Engineer: The target is the prohead protease from Clostridiaceae, possibly just one domain of it: MIMREKLKKDLFDKRITDIVANRIYLIHVPEGEECGDIYIEYMFYNKSKTDYSSNRALYRKHYIQIDIFSIGDFTDLENALEEVLQEKGYCDIESVDGFEEKTKLYTLKYRCTYKERLNA

The starting minibinder is: NNNPKFPDDDDGPDTFEDVIEQLKRNIEEFEEALQEFDSPRLRRLTEKAKRLYDELQAAEGNPDLVTKRYVELFDAVQETMFLVEELAAQ

Analyst: Every structure and effect on binding here is computed by a predictive model, not measured.

Engineer: Binder Pro63, in helix 3, only grazes the target's His28, Val29 and Glu31. Is Pro63 to Lys expected to increase affinity?

Analyst: No change is expected, so the starting design stays. Lysine rests against His28, which apparently adds little.

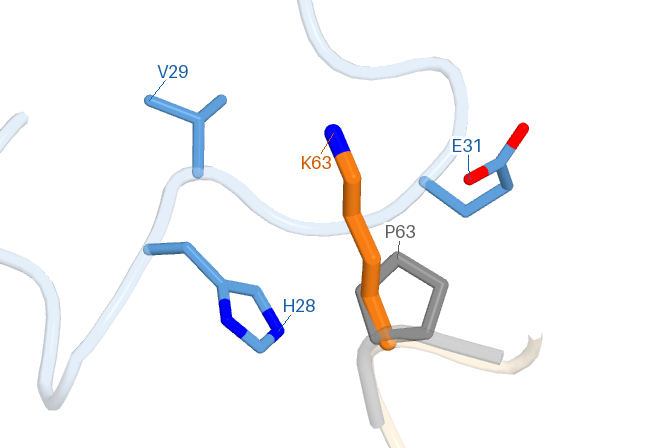
Pro63 to Lys near target His28, Val29 and Glu31, with the old side chain gray, the new one orange and target residues blue. These views use one predicted model apiece and draw its polar contacts as dashes; the text counts only contacts that most of the models share.

Engineer: Binder loop residue Asp14 has a salt bridge to target Arg111 and a backbone hydrogen bond to Gln65. Is the Asp14 to Leu variant worth pursuing?

Analyst: Yes, it is predicted to bind better and becomes the best design so far. Leucine keeps the Gln65 bond and lies against target Tyr45. Binder Pro13 gives up Tyr45 and its Arg111 bond for target Val96 and Lys109. Nonpolar contact with the aromatic ring may be worth more than the salt bridge.

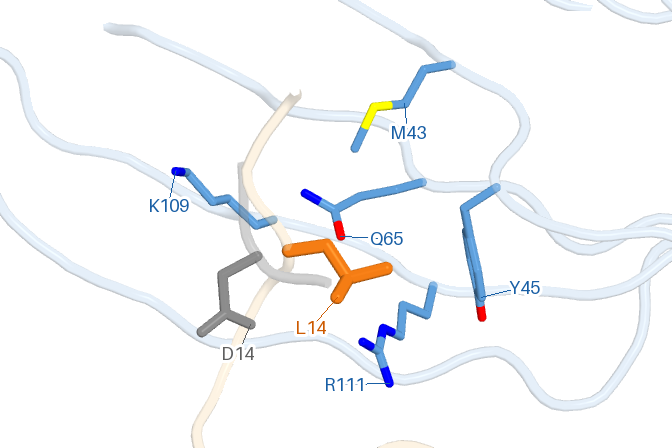
Asp14 to Leu beside target Tyr45, Gln65 and Arg111.

Engineer: Binder Lys5, in the loop, and Glu86, in helix 3, have no lasting target contact. Lys5 to Arg with Glu86 to Arg: keep or toss?

Analyst: Toss; predicted binding worsens. Neither arginine engages the target, though binder Pro63 now meets its Glu31. The contacts don't explain the loss or single out either swap.

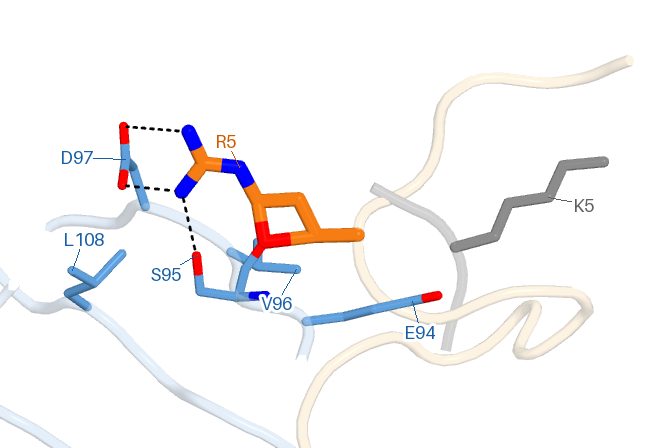
Lys5 to Arg near target Glu94, Val96 and Asp97.

Engineer: Does Asn2 to His, at a binder loop position with no regular target contact, make a weaker binder?

Analyst: Not weaker, just equivalent in the prediction. Histidine finds no partner either, so we leave it out.

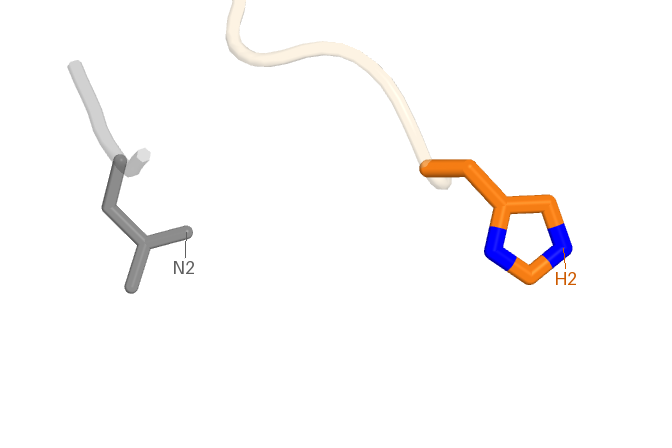
Asn2 to His, with the old binder overlaid on the new pose and no target residue close enough to draw.

Engineer: Binder Phe82, in helix 3, sits against target Ser48 and Lys49. If the best design so far acquires Phe82 to Trp, which way would binding move?

Analyst: Downward, the model suggests. Tryptophan keeps Lys49 and reaches Arg60 but leaves Ser48, while binder Pro63 picks up Glu31. The larger ring may fit this strand less well.

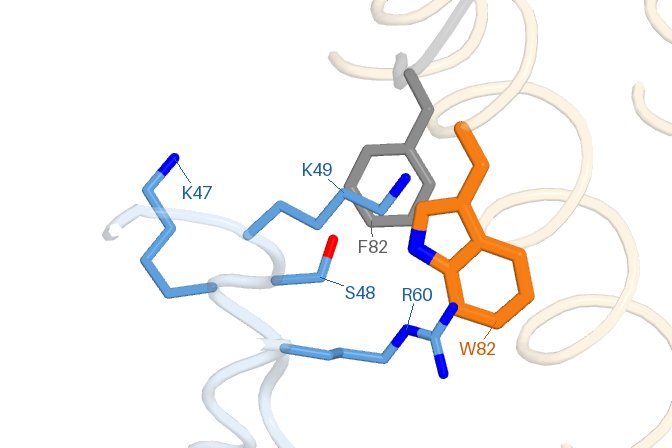
Phe82 to Trp beside target Ser48, Lys49 and Arg60.

Engineer: Binder Gly12, in the loop, brushes target Arg111. Binder Tyr70, in helix 3, contacts Ile27 and hydrogen-bonds to the backbone of Phe44. Should Gly12 to Phe with Tyr70 to Leu raise affinity?

Analyst: No, a decrease is expected. Phe12 finds no stable contact. Leu70 keeps Ile27 but has no hydroxyl for the Phe44 bond, and binder Val19 loses target Tyr45. The missing bond is a plausible cause, but this pair can't establish it.

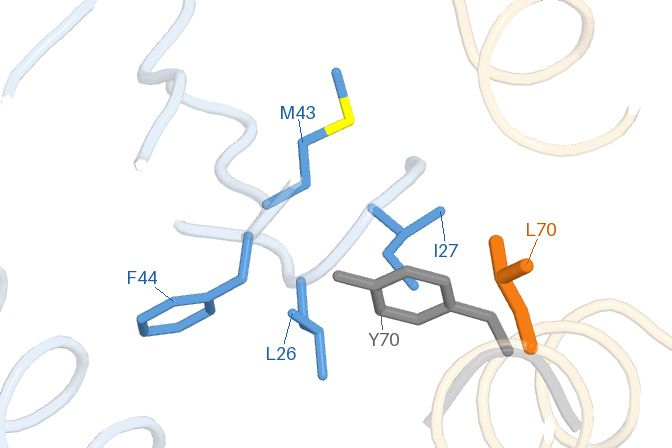
Tyr70 to Leu beside target Leu26, Ile27 and Phe44.

Engineer: Binder loop residue Pro7 has no persistent contact with the target. Is Pro7 to Gly worth pursuing?

Analyst: Not for binding, which is predicted to be unchanged. Glycine makes no contact either, and proline's rigidity seems dispensable here.

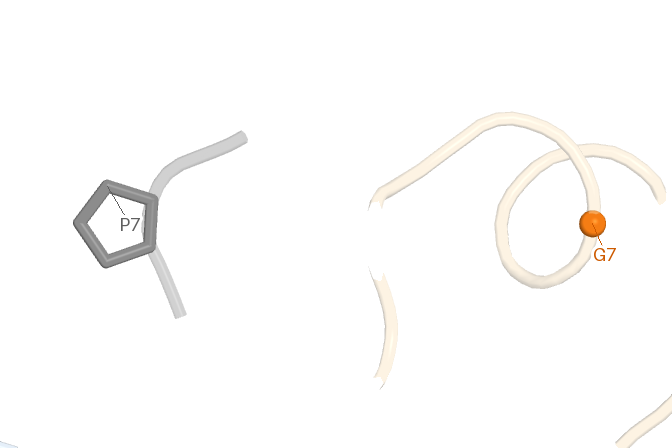
Pro7 to Gly, with the old binder overlaid and no target residue within drawing range.

Engineer: Now binder Tyr70 to Leu alone, at that contact with target Ile27 and Phe44. Keep or toss?

Analyst: Toss; predicted binding worsens sharply, and the model cannot place the binder with confidence. Tyrosine probably anchors it, with a ring for the nonpolar surface and a hydroxyl for the strand's backbone. Why the loss is milder alongside Phe12 is unclear.

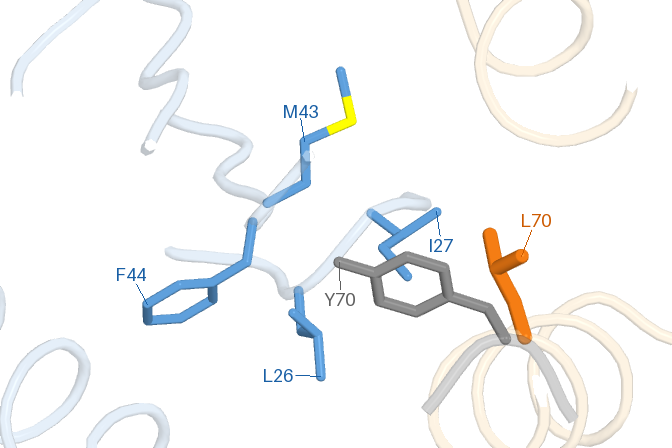
Tyr70 to Leu as a single swap, near target Ile27, Met43 and Phe44.

Engineer: Binder Val71, in helix 3, leans on target Arg4. Does Val71 to Thr weaken binding?

Analyst: Yes, it is predicted to be weaker. Threonine still touches Arg4 and is about the same size, so its hydroxyl may suit arginine's carbon chain less well than valine's methyl does.

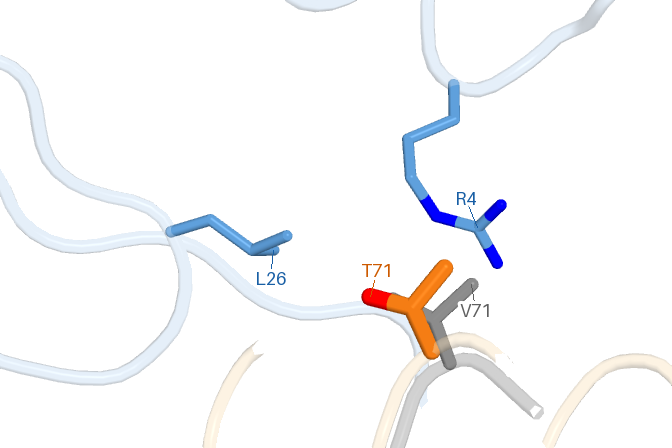
Val71 to Thr beside target Arg4 and Leu26.

Engineer: In binder helix 3, Pro63 now rests on target His28, and Met81 just skims Asn46. With Pro63 to Lys and Met81 to Lys together, where would binding go?

Analyst: Steeply upward in the prediction, making this the best design so far. Lys63 stays against His28, while Lys81 hydrogen-bonds to target Asn46 and the backbone of Lys47. Methionine's side chain cannot donate such bonds. Since Lys63 did little earlier, Lys81 is the likelier contributor, though it is never tried alone.

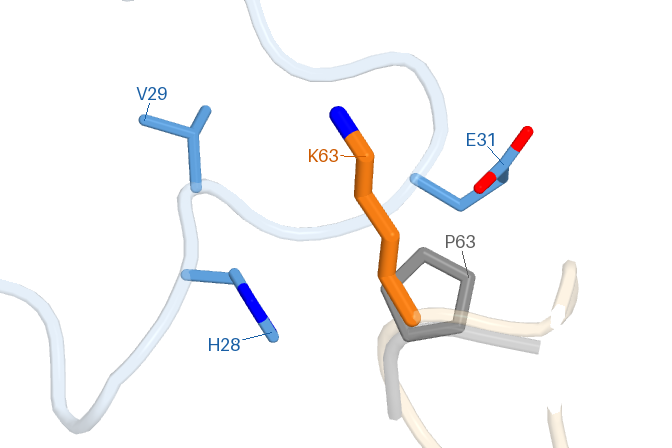
Pro63 to Lys in the paired variant, near target His28, Val29 and Glu31.

Engineer: Binder Gly12 currently has no regular target contact. Is Gly12 to His expected to increase affinity?

Analyst: Yes, an increase is expected, and this becomes the best design so far. His12 hydrogen-bonds through its backbone to target Arg111, although binder Phe74 and Gln78 lose a contact and a hydrogen bond, respectively, with target Lys47. Histidine may favor a helpful loop shape. Merely replacing glycine seems insufficient, as Phe12 made no such bond.

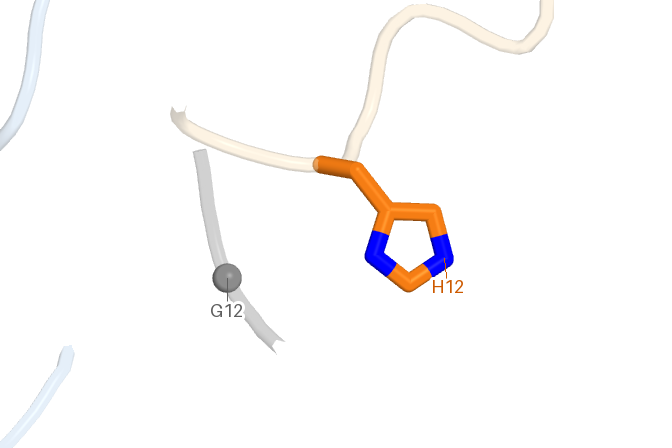
Gly12 to His, with the old binder overlaid and no target residue near enough to show.

Engineer: Binder Phe16, in helix 1, lies against target Ile27. Is Phe16 to Asn worth pursuing?

Analyst: No, it is predicted to bind far worse. Asparagine only brushes Ile27, His28 and Met43, and a new contact between binder Leu14 and target Gln65 doesn't compensate. A small polar side chain probably leaves this hydrophobic patch poorly covered.

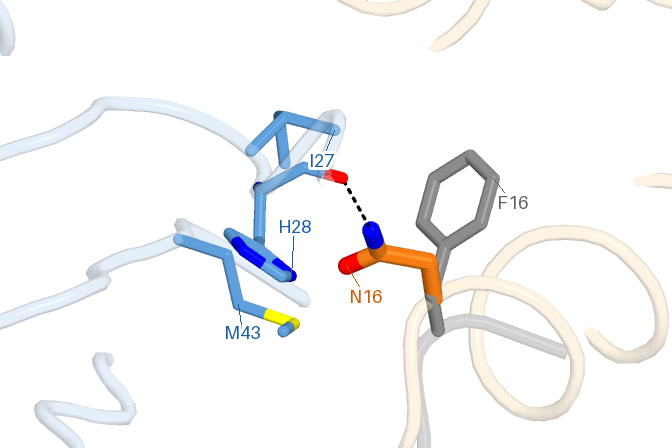
Phe16 to Asn near target Ile27, His28 and Met43.

Engineer: Binder Leu14 touches target Tyr45 and Lys63 touches His28, with backbone hydrogen bonds to Gln65 and His28 respectively. Leu14 to Ile with Lys63 to Met: keep or toss?

Analyst: Either; predicted binding is about the same, so we stay with Leu14 and Lys63. Those interactions all survive, Ile14 adds target Met43 and Arg111, and binder Asp64 hydrogen-bonds to His28. Extra contacts evidently need not bring a gain.

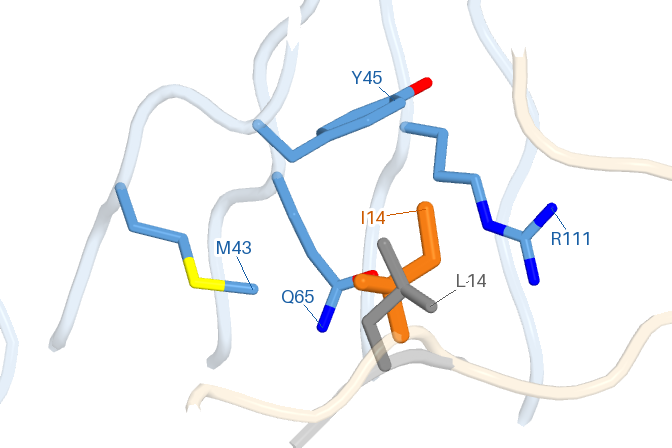
Leu14 to Ile beside target Met43, Tyr45, Gln65 and Arg111.

Engineer: At that same contact with target His28, does binder Lys63 to Ile weaken binding?

Analyst: The prediction is equivalent, so lysine stays. Isoleucine touches His28 without the backbone bond. Binder Phe74 regains target Lys47, while binder Asp64 comes close to the similarly negative Glu31. Position 63 appears not to need a positive charge.

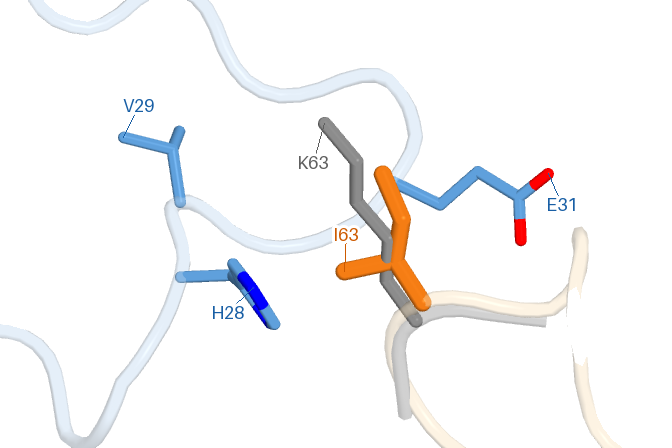
Lys63 to Ile near target His28, Val29 and Glu31.

Engineer: Binder Thr67, in helix 3, contacts target Leu26 and hydrogen-bonds to His28. Which way would Thr67 to Leu move binding?

Analyst: Probably nowhere; the prediction stays flat, and threonine remains. Leucine loses the hydrogen bond but covers both Leu26 and Ile27, perhaps an even trade.

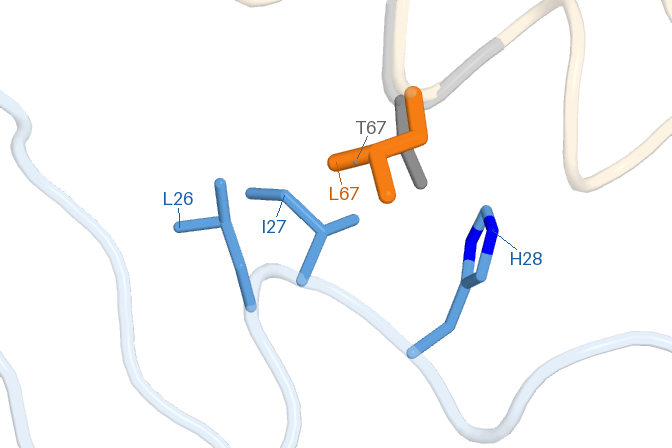
Thr67 to Leu beside target Leu26, Ile27 and His28.

Engineer: Binder loop residue Asp11 sits near target Glu94, another negative charge. Is Asp11 to Glu expected to increase affinity?

Analyst: No change is expected, so it isn't adopted. Glutamate has no lasting target contact, suggesting that the nearby like charge costs little.

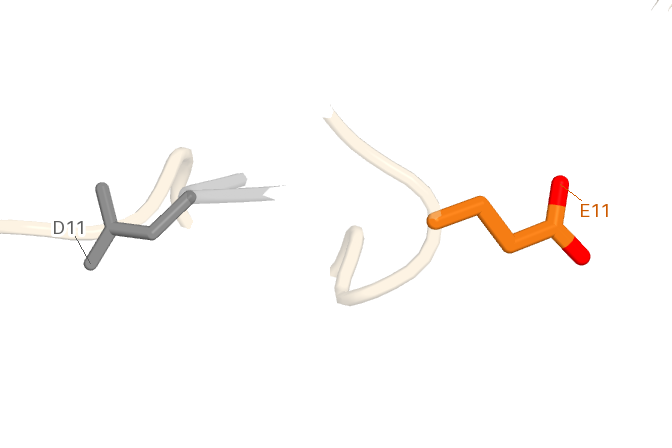
Asp11 to Glu, with the old binder overlaid and no target residue close enough to draw.

Engineer: Which design comes out best overall?

Analyst: The one carrying Gly12 to His, Asp14 to Leu, Pro63 to Lys and Met81 to Lys. It is predicted to bind far better than the start, with a confidently modelled interface: NNNPKFPDDDDHPLTFEDVIEQLKRNIEEFEEALQEFDSPRLRRLTEKAKRLYDELQAAEGNKDLVTKRYVELFDAVQETKFLVEELAAQ

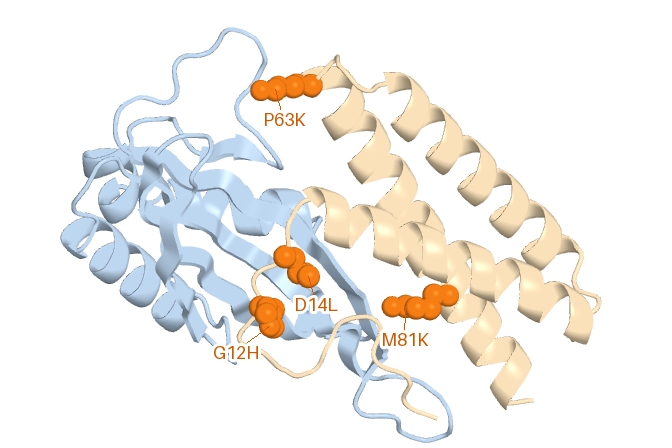
The final complex, with the target pale blue, the binder pale orange and side chains that differ from the start as orange spheres.

Engineer: What does this target want from a binder?

Analyst: The predictions favor aromatic side chains around the target's Ile27: binder Phe16, and Tyr70 with its hydrogen bond to the Phe44 backbone. They also favor nonpolar residues at binder position 14, against target Tyr45, and at 71, against Arg4, plus His12 with its backbone bond to Arg111.

Along the target strand from Phe44 to Lys49, the modelled interface uses binder Phe74, Gln78 and Phe82, with Lys81 donating hydrogen bonds. Binder Asp75 forms a salt bridge with target Arg4, though 74, 75 and 78 are never varied. Binder positions 63 and 67 appear tolerant, and the swaps at 2, 7 and 11 make little predicted difference.

Above all, the predictions argue against giving up the rings at 16 and 70. They also disfavor a polar residue at 71, a larger ring at 82, and paired arginines at 5 and 86.